Interviewer: One phenylalanine gives this site its character. It lies on a strand of the target, a PEGA domain-containing protein from Cytophagales, with a lysine just before it and an arginine two places after. The binder is a minibinder of 86 residues. Here are both chains.
Target sequence: MRRLVLLFLLASASSALAYDSGIAVQTEKGTTMQVYVNGKLYNKQPGKFVRVRSAPGLFHLEVKVLNPWNKQWYLVRKDIRVDKGFEFQYKVVFVNKTRPELRKVNQYPVYSRYFLNPSLYNKHPIT
Starting binder sequence: DNLSKKQAKDLKKVVKEAAEIIIELKKNGESKKTIKKNIKKLKKLVRAAINADDEDEFMMTILKLEELVHDMEQLLKELKEKKASQ

Structure prediction before any mutation:
Amino acid sequence: MRRLVLLFLLASASSALAYDSGIAVQTEKGTTMQVYVNGKLYNKQPGKFVRVRSAPGLFHLEVKVLNPWNKQWYLVRKDIRVDKGFEFQYKVVFVNKTRPELRKVNQYPVYSRYFLNPSLYNKHPIT
Amino acid sequence: DNLSKKQAKDLKKVVKEAAEIIIELKKNGESKKTIKKNIKKLKKLVRAAINADDEDEFMMTILKLEELVHDMEQLLKELKEKKASQ
């Protein structure tokens, strides 16, 4: 009985550790975005910041971003690699009035105690 | 100003962590100039969090506070390693 409960707890902890990486996406001031990862929308309301936990691996990042000049929505896509134990941080920038780009702006290790606060992430991890 | 209970809790937690590391930096002999610089950064980010226009700006500011805590943790680690090698 105790061995089965212990195995269940250890398996549960191992599953939690499978999401030991992360992706953060932000916009410039004055605009807003919706973020898709592997085709799944992570912020139903457009916003300026989306932060999600993930497994390490390859992800298809797609951002629908509002052009602040003509008020039209633009799409920008990037295949990204997220390393184990890191949060990879991206920013959507308009390099001119009609061309958005996704730029990697930072990566931070997630094993510090400050990255263990689940309330600071969107609730649905990337699988 | 008008932070939610959840926002205030999250902010207080990160600020407490930052303050604890600043105390440890002082104890381990970090320069007064560096201590003042990090306190100034901390105060600026706390003000930005309190004055955030929306939840997204609040969360981005919390991320910057988390980054400050991490950077100070690395500084403390390096300081302790230098002392241990002397």
């Amino acid at each position: 009985m105790r061995r089965l409960v212990l195995l269940f707890l250890l398996a549960s902890a191992s599953s939690a550790l499978a999401y030991d990486s992360g992706i953060a996406v932000q916009t410039e001031k004055g605009t807003t975005m919706q973020v898709y990862v592997n085709g799944k929308l992570y912020n139903k309301q457009p916003g300026k910041f989306v932060r999600v936990r993930s497994a390490p691996g390859l992800f298809h990042l797609e951002v629908k971003v509002l052009n602040p000049w003509n008020k039209q929505w633009y799409l920008v896509r990037k295949d990204i690699r997220v390393d184990k134990g890191f949060e990879f941080q991206y920013k959507v920038v308009f390099v001119n009035k009609t061309r958005p780009e996704l730029r990697k702006v930072n990566q931070y290790p997630v094993y510090s105690r400050y990255f263990l606060n689940p309330s600071l992430y969107n609730k649905h991890p990337i699988t | 100003d008008n932070l939610s209970k959840k926002q205030a809790k999250d902010l207080k937690k990160v600020v407490k962590e930052a303050a604890e590391i600043i105390i440890e930096l002082k104890k381990n002999g970090e320069s007064k100039k560096t201590i003042k610089k990090n306190i100034k950064k901390l105060k600026k980010l706390v003000r930005a969090a309190i004055n955030a226009d929306d939840e997204d700006e609040f969360m981005m500011t919390i991320l910057k506070l988390e980054e400050l805590v991490h950077d100070m943790e690395q500084l403390l680690k390096e300081l302790k390693e230098k002392k241990a090698s002397q």
How does the binder meet that phenylalanine?

Designer: The phenylalanine is F49 of the target. Binder residues D56, M59, M60 and L63, all on helix 3, pack against it. Around them, binder D54 and E57 pair with target K48, and E66 pairs with R51. Further along helix 3, E67 and H70 meet Y108. Helix 1 supplies D10, near S119 and L120, and E17, which pairs with R113. Every structure and every binding effect discussed here is a computer prediction; nothing has been measured.

Interviewer: The first mutant is D10E+H70N, built on the start. Is predicted binding enhanced?

Designer: Binder D10 hydrogen-bonds to target S119 and packs on L120, while H70 rests on Y108 and P109. The prediction is no, diminished, so the start remains the best design so far. The mutant's modelled pose is too uncertain to read new contacts. Glutamate keeps the charge but is longer, and asparagine gives up the ring; the pair can't say which change matters.

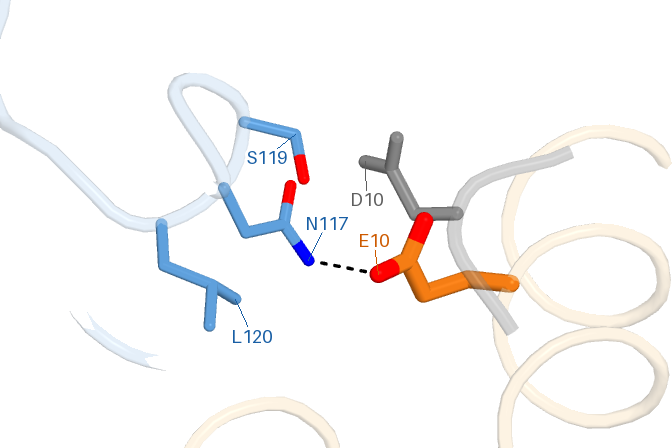
D10E in close-up, with the old side chain gray, the new one orange and target residues N117, S119 and L120 blue. These views use one predicted model apiece and draw its polar contacts as dashes; the description keeps to bonds found in a majority of the models.

Interviewer: Next, D54Q+H70F, also on the start. Had the designers chosen it, would the binder be expected to hold the target more firmly?

Designer: D54 sits in the loop before helix 3 and forms a salt bridge with target K48. H70 packs on Y108 and P109, as before. The expected answer is no, less firmly, and the start stays in place. Again the pose is too unsure to give contacts. Glutamine has no charge to offer K48, which may contribute, but H70F changes at the same time.

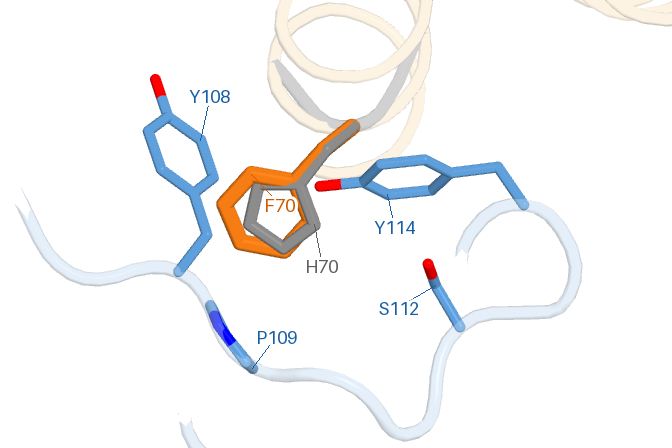
H70F laid onto the earlier design's pose, with target residues Y108, P109, S112 and Y114.

Interviewer: D56E is a single change on the start. Does the model make the binder less sticky toward the target?

Designer: D56 lies early in helix 3. It packs on target G47, K48 and F49, and its side chain hydrogen-bonds to the backbone of K48. By prediction, yes, less sticky, so the start is kept. No reliable contacts can be read for E56. The charge is the same and only the length grows, so this spot probably has little room for a longer acid.

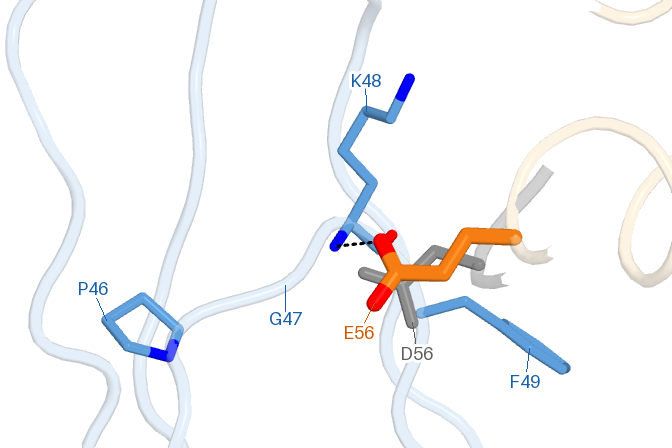
D56E in close-up, with target residues P46, G47, K48 and F49.

Interviewer: D56A+M59E touches the same position and one further along, still on the start. Is it a predicted gain or a loss?

Designer: D56 has the contacts just described, and M59 packs on target F49 and L120. It is seemingly a loss, and a large one in the prediction, so the start stands. The pose isn't trustworthy enough to describe. Alanine can't make D56's side-chain hydrogen bond, and glutamate puts a charge beside two greasy residues. Either could hurt, and the mutant doesn't separate them.

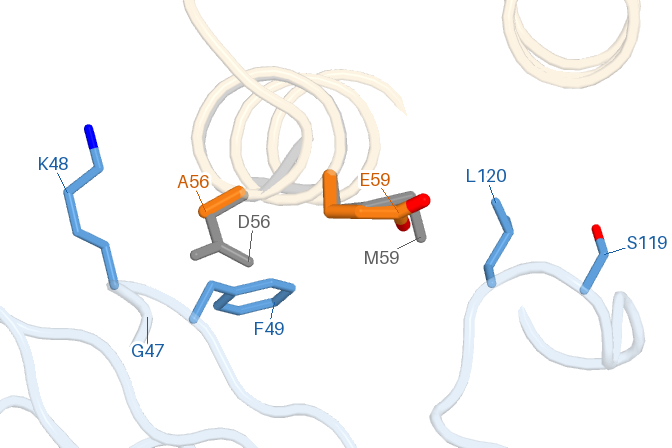
D56A and M59E laid onto the earlier design's pose, with target residues G47, K48, F49, S119 and L120.

Interviewer: Say whether E67W, on the start, raises predicted binding.

Designer: E67, in the middle of helix 3, hydrogen-bonds to target Q89 and packs on Y108. The change doesn't raise binding; the prediction has it lower, and the start is still the best design so far. W67's contacts can't be read with confidence. A likely reason is sheer size, since tryptophan is far bulkier than glutamate.

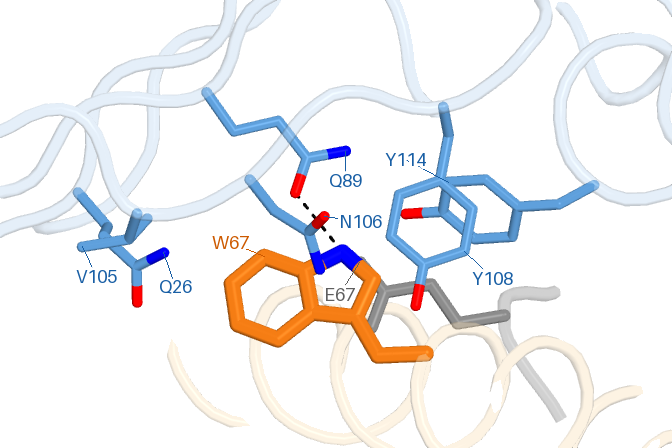
E67W in close-up, with target residues Q26, Q89, V105, N106, Y108 and Y114.

Interviewer: Does E66Q, on the start, reduce predicted binding?

Designer: E66 forms a salt bridge with target R51 and packs on Y114. No, predicted binding holds at about the same level, and with no improvement the start is carried on. Q66 hydrogen-bonds to R51 and to the backbone of Y114, and packs on Y114 and F115. Those hydrogen bonds plausibly make up for the lost charge.

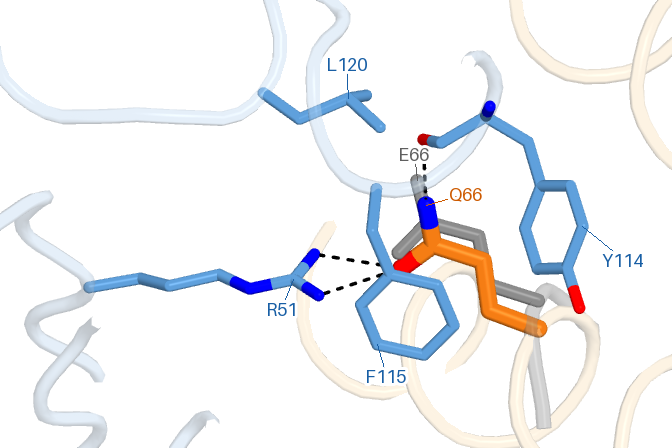
E66Q in close-up, with target residues R51, Y114, F115 and L120.

Interviewer: Back to position 67 with E67N, on the start. Is predicted binding enhanced?

Designer: The old glutamate hydrogen-bonds to target Q89 and packs on Y108. Yes, enhanced, and by a large margin in the prediction, so E67N becomes the best design so far. N67 makes the same two contacts. Nearby, L63 now also packs on Q89, while E57 loses its salt bridge with K48. Those shifts don't explain so large a gain; a shorter, uncharged side chain may simply fit better here.

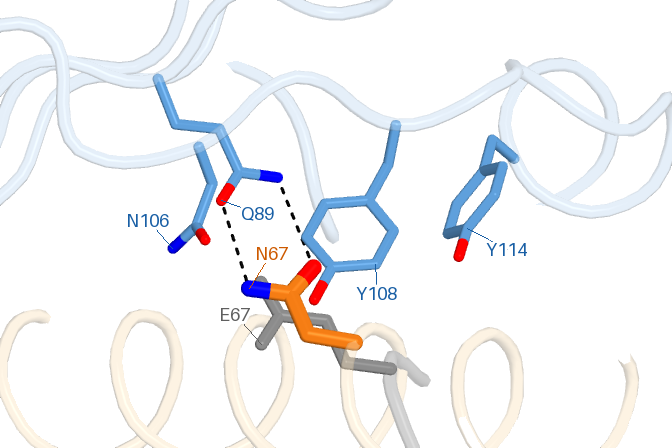
E67N in close-up, with target residues Q89, N106, Y108 and Y114.

Interviewer: On that E67N design, take E17R. Had the designers chosen it, would the predicted hold be firmer?

Designer: E17 is on helix 1 and forms a salt bridge with target R113. The modelled hold is about as firm as before, so E67N alone is kept. R17 drops the salt bridge, as its positive charge must, and packs on Y114, where binder K13 joins it. That new packing may offset the loss.

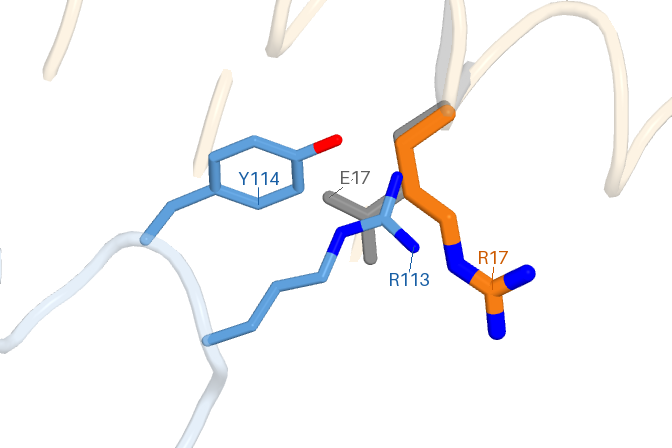
E17R in close-up, with target residues R113 and Y114.

Interviewer: L63F, again on the E67N design: does the binder become less sticky in the prediction?

Designer: L63 sits on helix 3 and packs on target F49 and Q89. Yes, much less sticky by prediction, and the change is dropped. Yet F63 touches more of the target: A24, F49, R51 and Q89. Binder V14 also gains packing on Y114, though D56 loses its packing on F49. More contact clearly isn't enough here; the bulky ring may be crowding its neighbours.

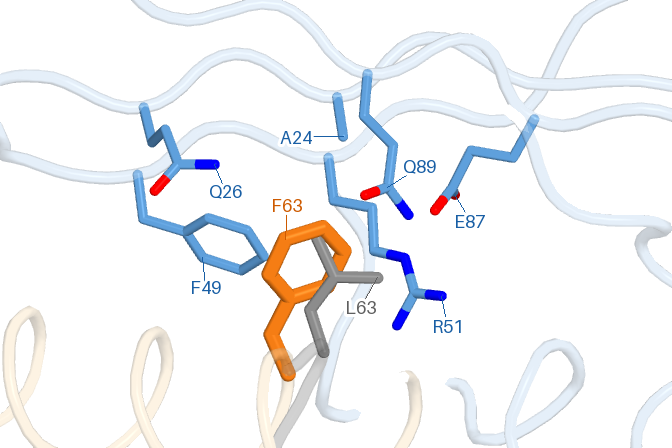
L63F in close-up, with target residues A24, Q26, F49, R51, E87 and Q89.

Interviewer: N67Q swaps the new asparagine for its longer relative. Is it a predicted gain or a loss?

Designer: N67 hydrogen-bonds to target Q89 and packs on Y108. Seemingly a loss, and the predicted drop is large, so N67 stays. Q67 keeps both contacts, and E57 even regains its salt bridge with K48, so the contacts don't account for it. Both side chains are neutral amides, which points to length as the likely problem.

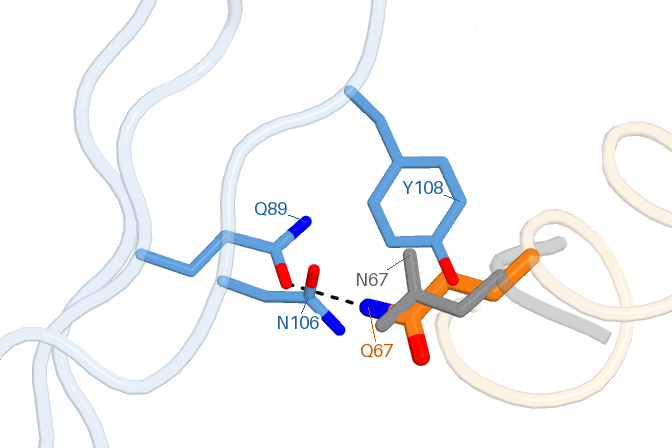
N67Q in close-up, with target residues Q89, N106 and Y108.

Interviewer: Say whether E17Y, on the E67N design, raises predicted binding.

Designer: E17 has its salt bridge with target R113. The change doesn't raise binding; the prediction is flat, and the E67N design remains the reference. Y17 packs on R113 and Y114, and E57 again pairs with K48. The aromatic ring probably replaces one kind of contact with another of similar worth.

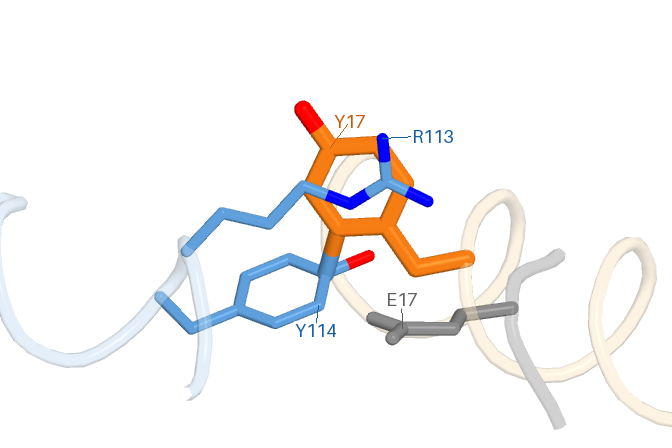
E17Y in close-up, with target residues R113 and Y114.

Interviewer: And E17Q, on the same design. Does it reduce predicted binding?

Designer: It removes the charge that pairs with target R113. No, binding is predicted to hold, without enough change to replace the best design so far. Q17 packs on Y114, as does binder I21, and D10 packs on L120. With a positive, an aromatic and a neutral polar residue all giving level predictions, the salt bridge to R113 appears to add little.

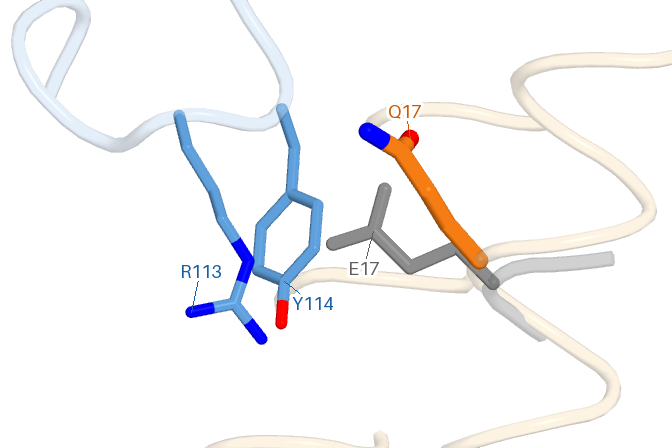
E17Q in close-up, with target residues R113 and Y114.

Interviewer: M59F+E73D comes next, on the E67N design. Is predicted binding enhanced?

Designer: M59 packs on target F49 and L120; E73, late in helix 3, has no steady contact. No, diminished, according to the prediction, and neither change is carried forward. F59 still packs on F49 and L120, and D73 gains a hydrogen bond to Y114 and packs on it. D10 packs on L120, and E57 pairs with K48. Nothing in those contacts explains the loss, and the two changes can't be told apart.

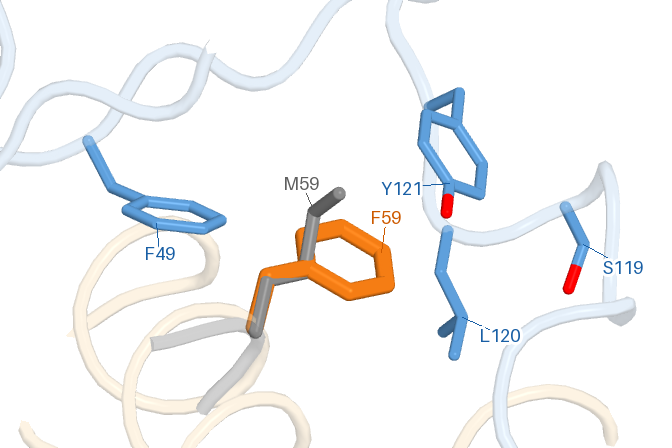
M59F in close-up, with target residues F49, S119, L120 and Y121.

Interviewer: M59Q tests that position alone. Had the designers chosen it, would the predicted hold be firmer?

Designer: The methionine packs on target F49 and L120. The prediction says less firmly, so M59 stays. Q59 still packs on F49 but loses L120. A polar amide is probably a poor substitute for a greasy side chain between those two.

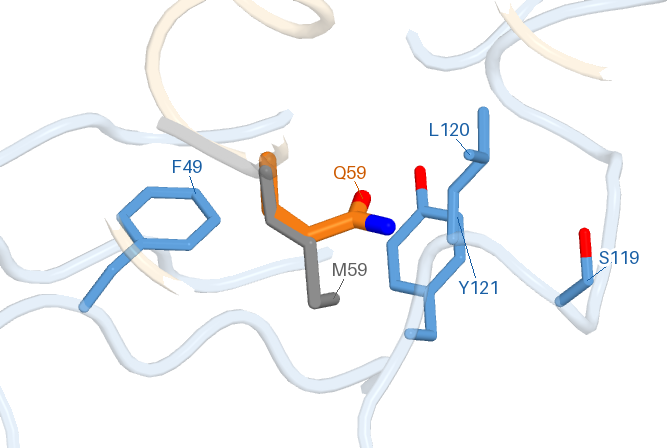
M59Q in close-up, with target residues F49, S119, L120 and Y121.

Interviewer: L63M returns to position 63 on the E67N design. Does the model make the binder less sticky?

Designer: L63 packs on target F49 and Q89. No, it becomes stickier by prediction, a plain gain, and E67N+L63M is now the best design so far. M63 packs on F49, R51 and Q89, and on helix 1 E17 hydrogen-bonds to Y114. Methionine is flexible and slimmer than phenylalanine, so it may reach R51 without the same bulk.

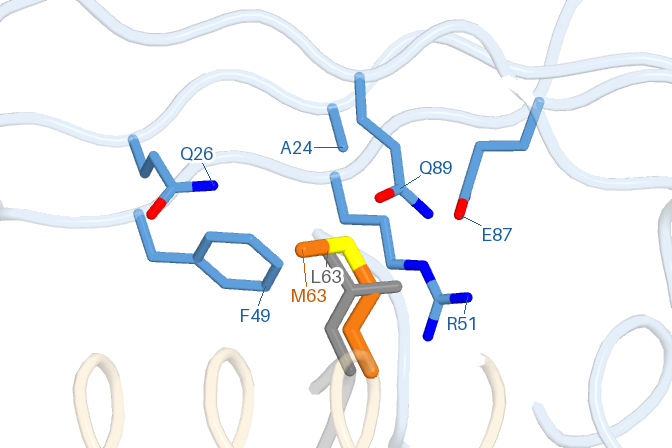
L63M in close-up, with target residues A24, Q26, F49, R51, E87 and Q89.

Interviewer: On that new best, D56E+E66F. Is it a predicted gain or a loss?

Designer: D56 packs on target G47, K48 and F49 and hydrogen-bonds to the backbone of K48; E66 pairs with R51 and packs on Y114. Seemingly a loss, and a large one in the model, so both acids stay. E56 keeps the hydrogen bond but packs only on G47. F66 packs on Y114 and L120, and, having no charge, gives up the salt bridge with R51. The blame can't be divided between them.

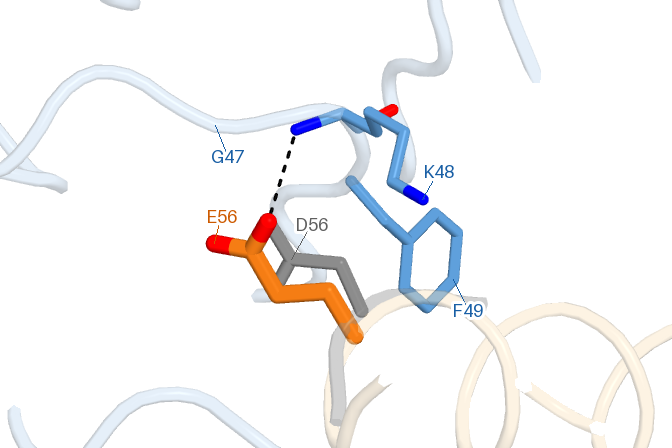
D56E in close-up, with target residues G47, K48 and F49.

Interviewer: Say whether E66A, by itself on the current best, raises predicted binding.

Designer: E66 has its salt bridge with target R51 and its packing on Y114. The change doesn't raise binding; it is predicted to lower it, so E66 stays. A66 packs only on F115, and E17 loses its hydrogen bond to Y114. Alanine has nothing polar to offer R51, which is probably part of the cost.

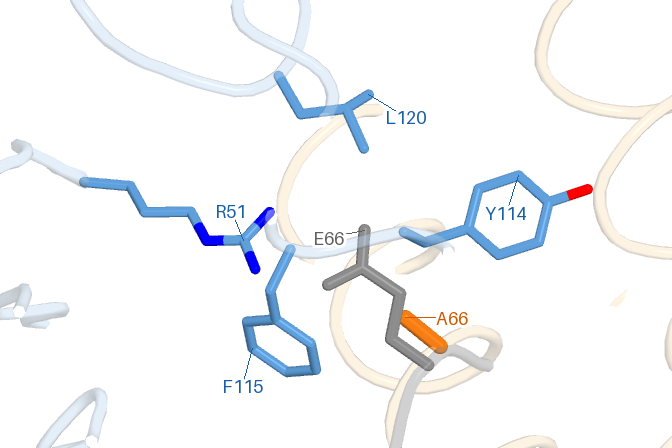
E66A in close-up, with target residues R51, Y114, F115 and L120.

Interviewer: Now D10L+M60I, on the same best design. Does it reduce predicted binding?

Designer: D10 hydrogen-bonds to target N117 and S119, and M60 packs on Q26 and F49. No, the prediction has binding increase, a plain gain, and both changes are carried forward. L10 gives up the hydrogen bonds and packs on L120; I60 packs on Q26, K48 and F49. Greasy contact may suit both places, but the pair doesn't show how much each change contributes.

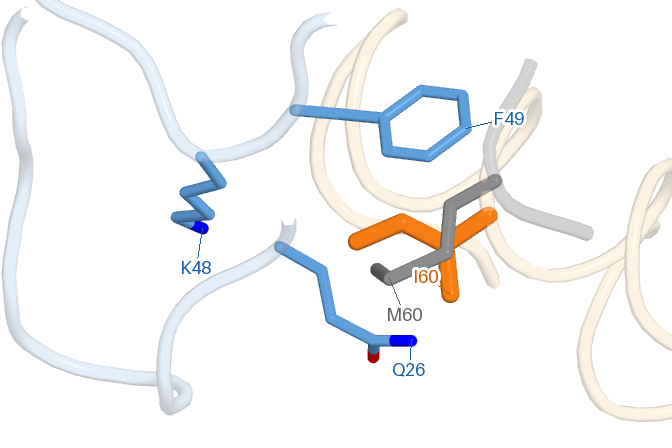
M60I in close-up, with target residues Q26, K48 and F49.

Interviewer: Which design stands at the end?

Designer: The one carrying D10L, M60I, L63M and E67N. It is predicted to bind far better than the start, with a confidently modelled interface.
Final binder sequence: DNLSKKQAKLLKKVVKEAAEIIIELKKNGESKKTIKKNIKKLKKLVRAAINADDEDEFMITIMKLENLVHDMEQLLKELKEKKASQ

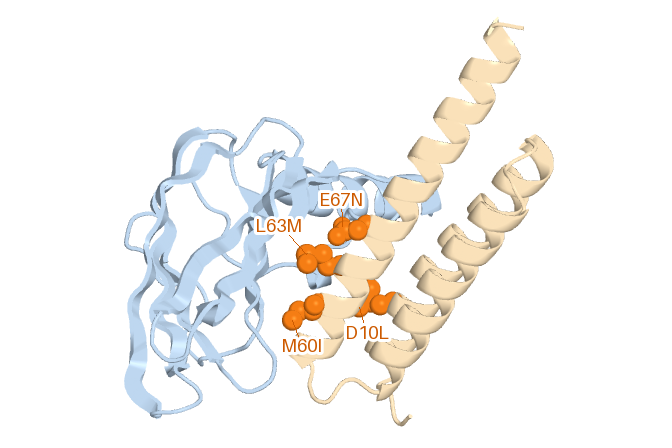
The whole final complex, with the target pale blue, the binder pale orange and the side chains that differ from the start as orange spheres.

Interviewer: So what does this target want from a binder?

Designer: The predictions favor a greasy core on helix 3 facing target F49. Position 59 wants methionine: glutamine alone lowers predicted binding, and glutamate and phenylalanine appear only in losing pairs. Position 63 favors flexible methionine over leucine, and a phenylalanine there is best avoided. Isoleucine at 60 and leucine at 10 look favorable, but they are tested only together.

Interviewer: And around that core?

Designer: Acids suit the target's basic residues. D56, which holds the backbone of K48, is best left alone, as even glutamate lowers predicted binding. D54 pairs with K48, though its only test is in a losing pair. Position 66 needs a polar partner for R51: glutamate or glutamine serves, alanine doesn't, and phenylalanine falls in a losing pair. Position 67 wants short, neutral asparagine near Q89 and Y108, not glutamate, glutamine or tryptophan. H70 is worth keeping against Y108 and P109, with the caution that both its replacements come alongside other changes. Position 17 is the tolerant one, where four quite different side chains come out level. The broader caution is to avoid bulk at 63 and 67, and not to judge a change by its number of contacts alone.